Q: The target is the gamma subunit of sarcosine oxidase from the SAR116 cluster: MSYQTNIKKQGLSAIFDIKGNISAVSQRLSHLGLPMPTVANTASARDGQHLCWIGEEHWILLAPADQEEQLLDSLAPNDPAHDCRIVHVSDFYSLFTIIGKQADDIMAIASPLDTRPTKFADNAATYTEFFGIRGLVVRRSDGYIIAIERSYTDMITEYFDKVSTGKR

The starting minibinder is: GDDDDSDDGPISKDALIILLEMMLDLPKQKVEDGEFDNPEEVREELERRLKNFIEKAQKYAGFSEEEVREMIEYVLANQ

This is the structural model for those sequences.
């Protein structure tokens, strides 16, 4: 087998943009049992959730779609607080996975990211350019999760469908 | 086994051409969206991306520089 990479648009996902003081954010998120990442290129993962550090006092939480209602209740986005602001942003992003034998090579060609395991290990996350579009890249054991701005979804999906087949 | 049905390395030539087409279309979309203000900026960005693509396609897909440049010429001619 020569070409074994699948690039697939993900269905529904729960996505939250989280800003604030680390103590306040940690308290708001404590029920998730996720350690708070505090350095660039890191994320925490549990139960299909990925809490990704994307900047000073700024995180993105990715979660499975079937957890969305529970997370909306427990995180209470848009509840005003000076030290912690959570916004439900699932509609702002489209998620894709790149899984397979050529996933590292595709990612390395598409982005300035150094994909070597010693430089971007499991649970690493960074906000970078992917095919010239800014987005979140999360390392998995079998590939990558990529979250990109929804406005580019149709264009990117068209190309990704072709890349997955390895044809024209 | 490692006996594949393709003469290509780990990523196929067709897949690499598709990635190249995508890289060339995205700056055009950004111009239409107003992210670039002038043609010189667009040209400089495209040249930078093509230079990087030539280097990375050799390193990660195993094509020669000549082969990658032929792919680029093919894609540019068919736009």
């Amino acid at each position: 087998m020569s070409y074994q990479t699948n690039i697939k648009k993900q269905g529904l996902s729960a996505i939250f943009d989280i800003k604030g003081n680390i103590s306040a954010v940690s308290q708001r998120l404590s029920h998730l049992g996720l350690p708070m990442p505090t350095v660039a290129n890191t994320a925490s993962a549990r139960d299909g959730q990925h809490l990704c550090w994307i900047g000073e006092e700024h995180w993105i939480l990715l979660a499975p779609a079937d957890q969305e209602e529970q997370l909306l209740d427990s995180l209470a986005p848009n509840d005003p607080a000076h030290d912690c602001r959570i916004v439900h942003v699932s509609d702002f992003y489209s998620l894709f996975t790149i899984i397979g034998k050529q996933a590292d090579d595709i990612m390395a060609i598409a982005s300035p990211l150094d994909t070597r395991p010693t430089k971007f290990a499991d649970n690493a996350a960074t906000y970078t350019e992917f095919f010239g579009i800014r987005g979140l890249v999360v390392r998995r054991s079998d590939g990558y999760i990529i979250a990109i701005e929804r406005s580019y979804t149709d264009m990117i999906t068209e190309y990704f469908d072709k890349v997955s087949t390895g044809k024209r | 086994g490692d006996d594949d049905d393709s003469d290509d390395g780990p990523i196929s030539k067709d897949a690499l051409i598709i990635l190249l087409e995508m890289m060339l279309d995205l700056p055009k979309q950004k111009v239409e969206d107003g992210e670039f203000d002038n043609p010189e900026e667009v040209r400089e960005e495209l040249e930078r991306r093509l230079k990087n693509f030539i280097e990375k396609a050799q390193k990660y897909a195993g094509f020669s520089e000549e082969e990658v440049r032929e792919m680029i010429e093919y894609v540019l001619a068919n736009q």

A: All structures and outcomes discussed here are computed predictions, not measurements.

Q: The binder's Met22, in helix 1, rests against target Phe131, Ile156, Tyr159 and Phe160. Would you agree that M22W makes a better binder?

A: No, it is predicted to bind worse, so Met22 stays. Tryptophan keeps those neighbours and adds target Phe130, but binder Leu26 loses touch with Phe131. The rigid ring may crowd a site that suits flexible methionine.

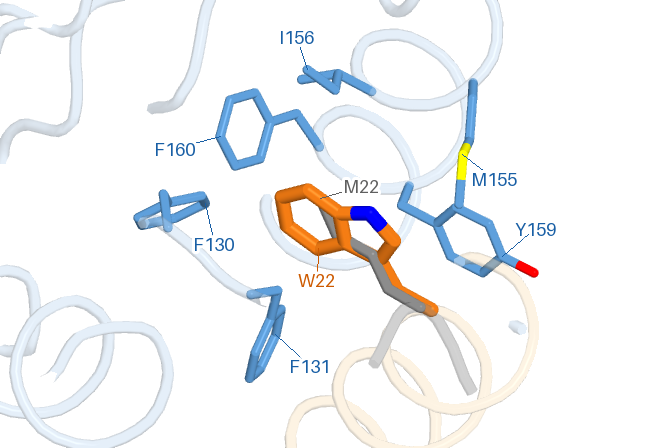
M22W near target Phe130, Phe131 and Tyr159, with the old side chain gray, the new one orange and target residues blue. Here and below, any dashes link polar atoms that lie close in one sampled model; the text goes by what most predictions agree on, which may be fewer bonds.

Q: Binder Leu19, also in helix 1, touches target Phe131 and Val163. Can L19Y be regarded as beneficial?

A: Yes, predicted binding improves, and this becomes the working design. Tyrosine also reaches target Ile7 and Ile106, probably filling the hydrophobic patch more completely.

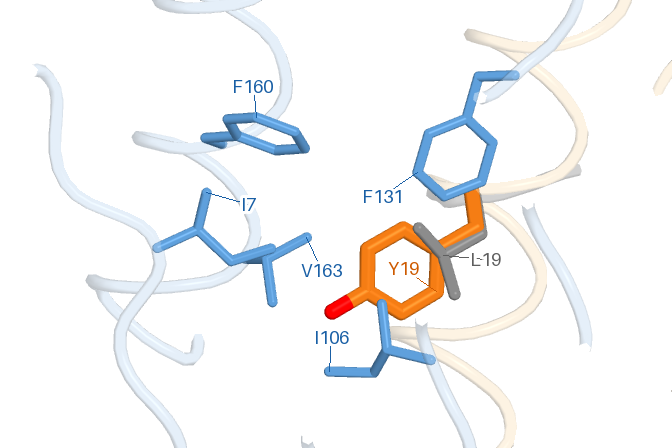
L19Y among target Ile7, Ile106, Phe131 and Val163.

Q: In helix 2, binder Tyr60 lies over target Asp105, Ala108 and Ile109. Does the Y60K variant hold on more tightly?

A: Seemingly not; its modelled grip loosens, so Tyr60 stays. Lysine touches only Ala108, and binder Asp8 loses a salt bridge to target Lys101. A slender chain probably covers this surface less well than a ring.

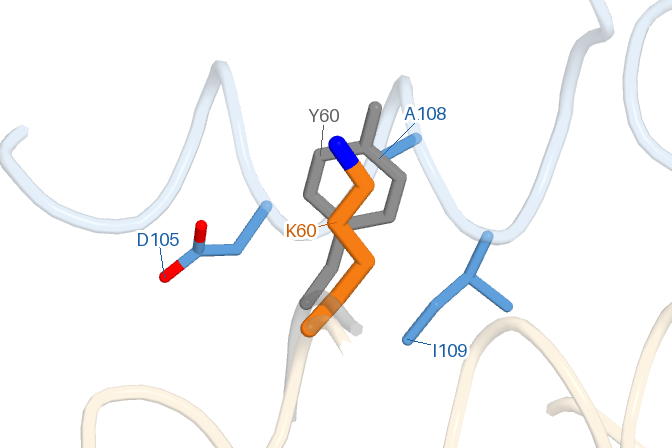
Y60K beside target Asp105, Ala108 and Ile109.

Q: Binder Met23, in helix 1, contacts target Phe131. After M23F, does binding go down?

A: No, it is predicted to go up, and the substitution is kept. Phenylalanine retains that contact and adds target Ile109 and Ala110, apparently bridging neighbouring nonpolar surfaces.

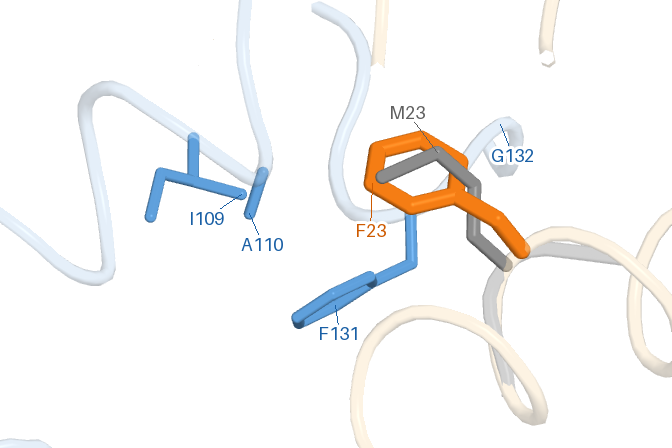
M23F with target Ile109, Ala110 and Phe131.

Q: Binder Asn52, in helix 2, has no consistent contact with the target. If N52W were made, would binding suffer?

A: No, it is expected to hold steady, and Asn52 stays. Tryptophan hydrogen-bonds to the backbone of target Ile109 and meets Ser111 and Pro112. However, binder Lys56 loses its hydrogen bonds to the target backbone, so gain and loss may cancel.

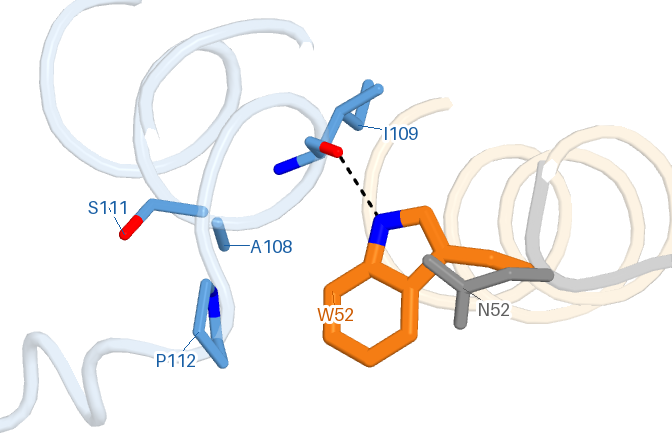
N52W near target Ile109, Ser111 and Pro112.

Q: Binder Tyr19 now touches target Ile106, Phe131 and Val163. Suppose I claim that reverting it, Y19L, gives a better binder. Do you agree?

A: I disagree; predicted binding is far worse, so Tyr19 remains. Leucine touches the same residues, so the contacts alone do not explain the drop.

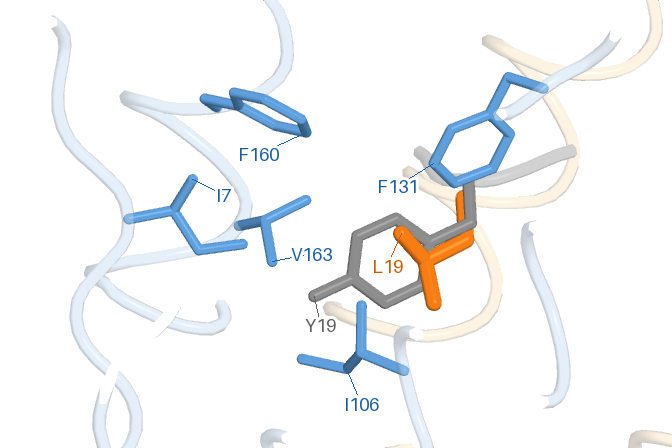
Y19L among target Ile106, Phe131 and Val163.

Q: Binder Leu26, in helix 1, sits against target Ile133, Met155 and Ile156. Is L26I beneficial?

A: It is predicted to be inconsequential, and Leu26 stays. Isoleucine trades target Ile156 for Phe131, plausibly an even exchange of hydrophobic contacts.

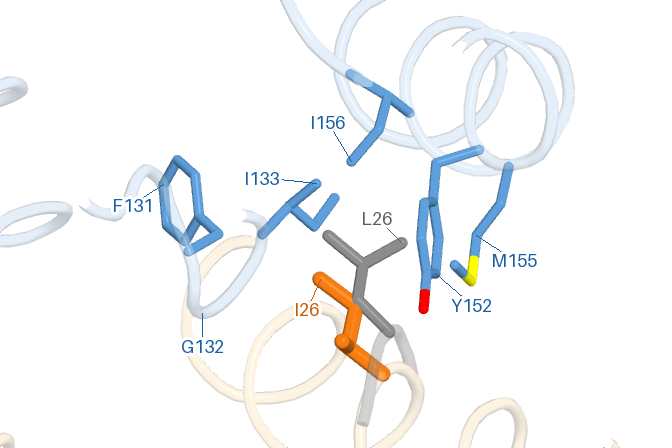
L26I with target Phe131, Ile133, Met155 and Ile156.

Q: Does the binder hold on more tightly with Y19Q, which replaces the ring lying against target Ile106, Phe131 and Val163?

A: Seemingly not; the prediction is far worse, and Tyr19 is retained. No reliable bound arrangement emerges, so new contacts cannot be described. A polar amide is probably a poor match for this greasy patch.

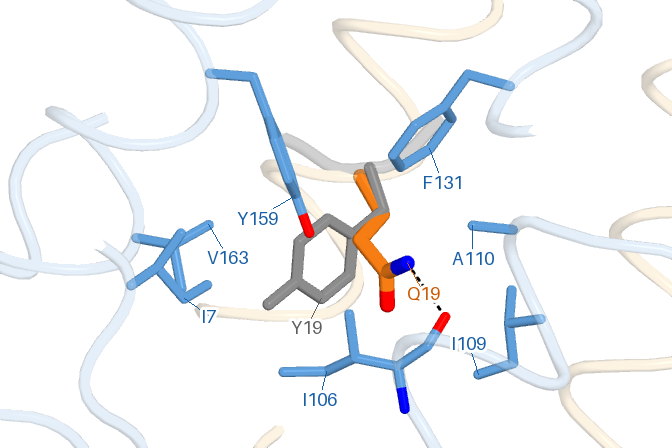
Y19Q with target Ile106, Phe131 and Val163.

Q: Binder Lys30, in helix 1, hydrogen-bonds to the backbone of target Gly132. Does binding fall after K30Q?

A: No, predicted binding rises greatly, and Gln30 joins the working design. It keeps the hydrogen bond and settles against target Ile133 and Tyr152, while binder Leu26 gains contact with target Phe131, and binder Gln29 with target Ser151. The shorter, neutral side chain may let this stretch of helix fit more snugly.

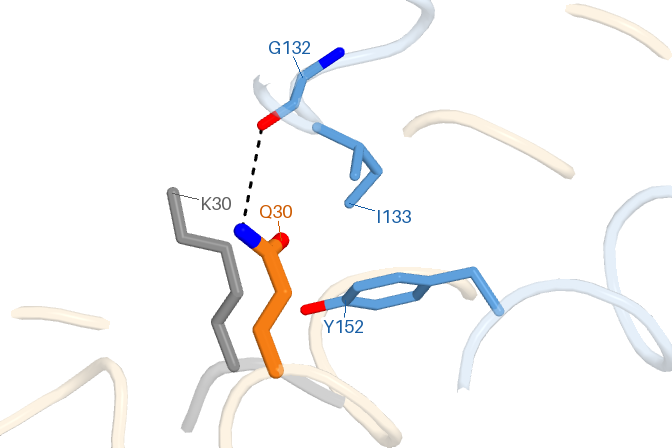
K30Q beside target Gly132, Ile133 and Tyr152.

Q: Glu35, in a binder loop, hydrogen-bonds to target Tyr152 but lies near the like-charged Glu149. Would binding suffer with E35K?

A: Yes, it is predicted to suffer, so Glu35 stays. Lysine forms a salt bridge with Glu149, but the bond to Tyr152 disappears, as does one between binder Asp33 and target Ser151. Those hydrogen bonds may be worth more than the charge pairing.

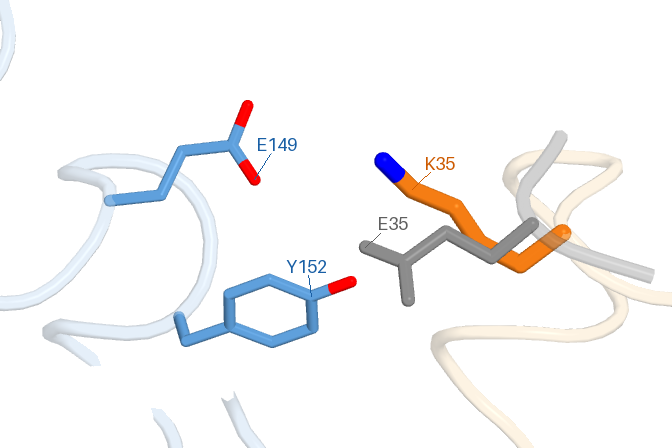
E35K near target Glu149 and Tyr152.

Q: The binder's loop residue Pro10 makes a backbone hydrogen bond to target Gln102. P10I binds better: agree or disagree?

A: Disagree; it is computed to bind worse, and Pro10 stays. Isoleucine keeps that bond, but binder Gly9 loses its own to Gln102. Proline's stiffness may hold the loop in a useful shape.

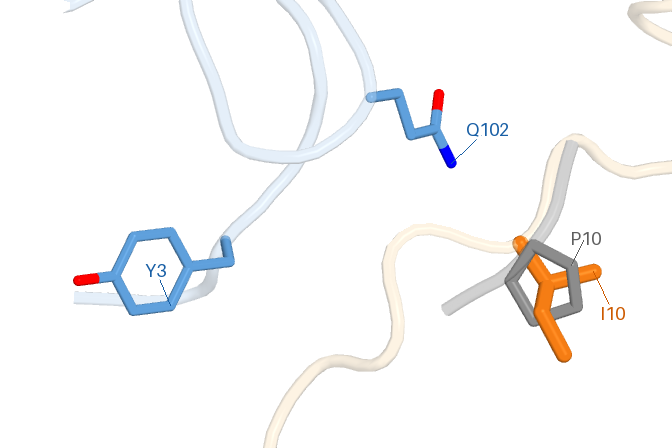
P10I with target Tyr3 and Gln102.

Q: Binder Asp33, in helix 1, hydrogen-bonds to target Ser151 and Tyr152, close to negatively charged Glu149. Does D33L help engage the target?

A: No, it makes little predicted difference, so Asp33 stays. Leucine leans on Ser151 and Tyr152 instead. New packing and relief of repulsion may offset the lost hydrogen bonds.

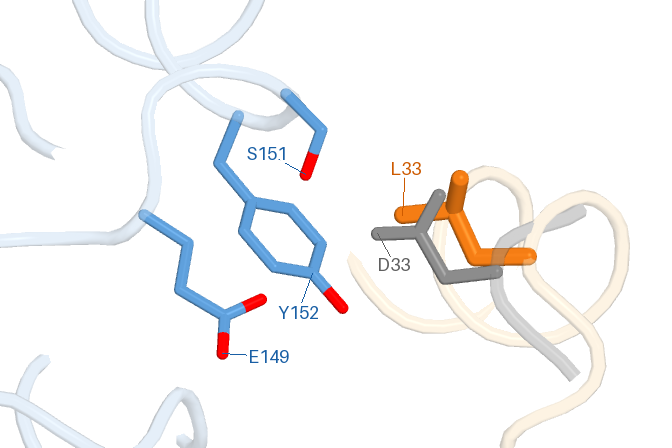
D33L beside target Glu149, Ser151 and Tyr152.

Q: Binder Tyr60 still covers target Asp105, Ala108 and Ile109. With Phe23 and Gln30 now in the binder, does Y60K tighten the grip?

A: Seemingly not; the modelled grip loosens sharply, and Tyr60 is kept. Lysine again reaches only Ala108, and binder Phe53 loses contact with target Ile109. This suggests that the ring also supports the packing next to it.

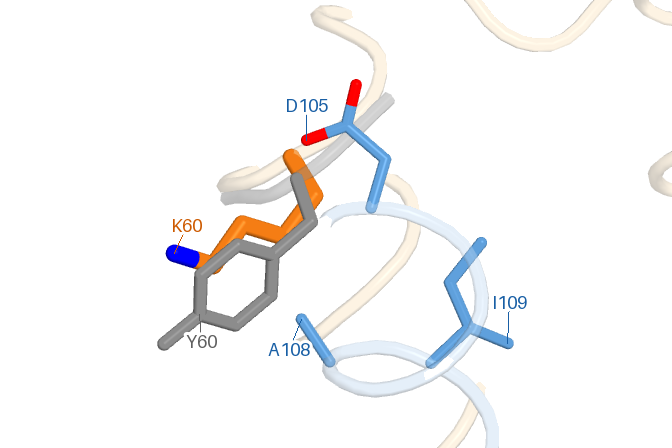
Y60K with target Asp105, Ala108 and Ile109.

Q: Binder Lys56, in helix 2, hydrogen-bonds to the backbone of target Ala108 and Ser111 and lies along Ile109. Does binding go down after K56F?

A: Yes, steeply in the prediction, so Lys56 stays. The variant cannot be placed on the target with confidence. Phenylalanine's side chain cannot donate those hydrogen bonds, and its bulk may also fit badly.

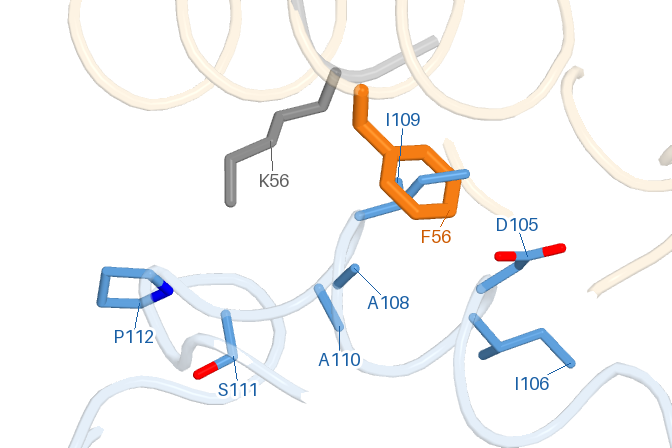
K56F, laid onto the earlier design's pose, near target Ala108, Ile109 and Ser111.

Q: Binder Tyr19 now nestles among target Ile106, Phe131, Phe160 and Val163. Would binding suffer from Y19L in this working design?

A: Yes, it is expected to suffer badly, and Tyr19 stays. Leucine keeps only Phe131 and Val163, probably because it is too small to span the patch.

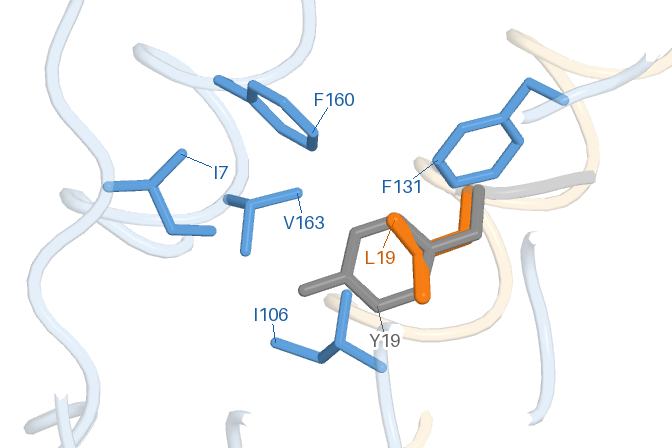
Y19L among target Ile106, Phe131, Phe160 and Val163.

Q: Binder Asn52 still lacks a steady partner on the target. Would you agree that N52W improves binding alongside K30Q?

A: No, predicted binding is about equal, and the substitution is not kept. Tryptophan again bonds to the backbone of target Ile109 and touches Ser111 and Pro112, while binder Lys56 loses its bonds to target Ala108 and Ser111. The two side chains seem to compete for this stretch.

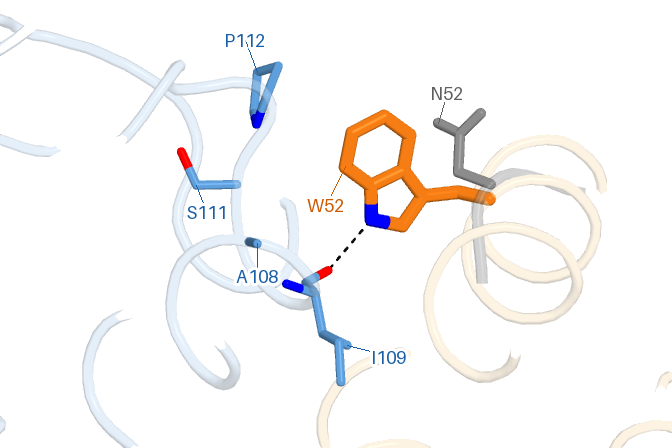
N52W beside target Ala108, Ile109, Ser111 and Pro112.

Q: Binder Arg49, in helix 2, rests on target Gly132 and hydrogen-bonds to its backbone. Can R49Q be considered beneficial?

A: No, it is predicted to be highly detrimental, so Arg49 stays. Glutamine only grazes target Glu129 and Gly132, and binder Asp33 loses its bond to target Ser151. Arginine's reach probably matters, and perhaps its charge does too.

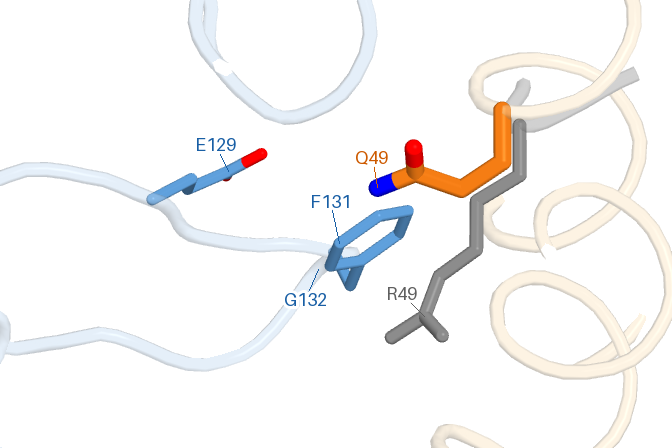
R49Q near target Glu129, Phe131 and Gly132.

Q: Which design is best across these trials?

A: The one carrying L19Y, M23F and K30Q, which has a confidently modelled interface and is predicted to bind far better than the start: GDDDDSDDGPISKDALIIYLEMFLDLPKQQVEDGEFDNPEEVREELERRLKNFIEKAQKYAGFSEEEVREMIEYVLANQ

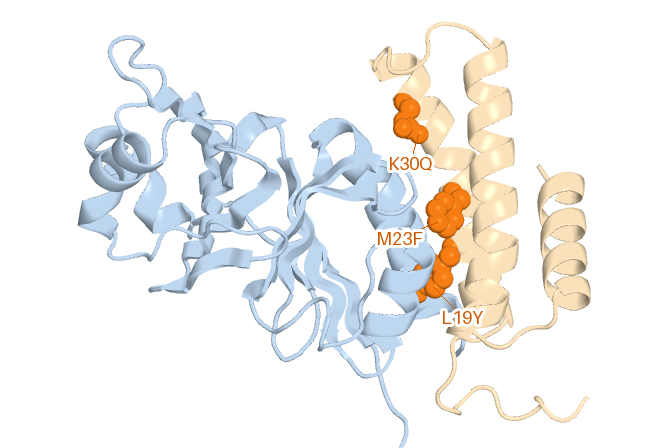
The whole final complex, with the target pale blue, the binder pale orange and side chains that differ from the start as orange spheres.

Q: What does this target want from a binder?

A: The predictions favor a well-fitted hydrophobic face on helix 1, covering target Phe131 and its surroundings. That means aromatic rings at binder positions 19 and 23, methionine over tryptophan at 22, and either leucine or isoleucine at 26. On helix 2, they favor tyrosine at 60, lying across target Asp105, Ala108 and Ile109.

They also favor hydrogen bonds to the target's backbone, from binder Gln30 and Arg49 to target Gly132, and from binder Lys56 to target Ala108 and Ser111. In the binder's loops, Pro10 and Glu35 are preferred to the replacements tried.

The changes to avoid, by these predictions, are leucine or glutamine at binder position 19, glutamine at 49, phenylalanine at 56 and lysine at 60. New contacts that cost existing hydrogen bonds, as at 33, 35 and 52, bring no predicted gain.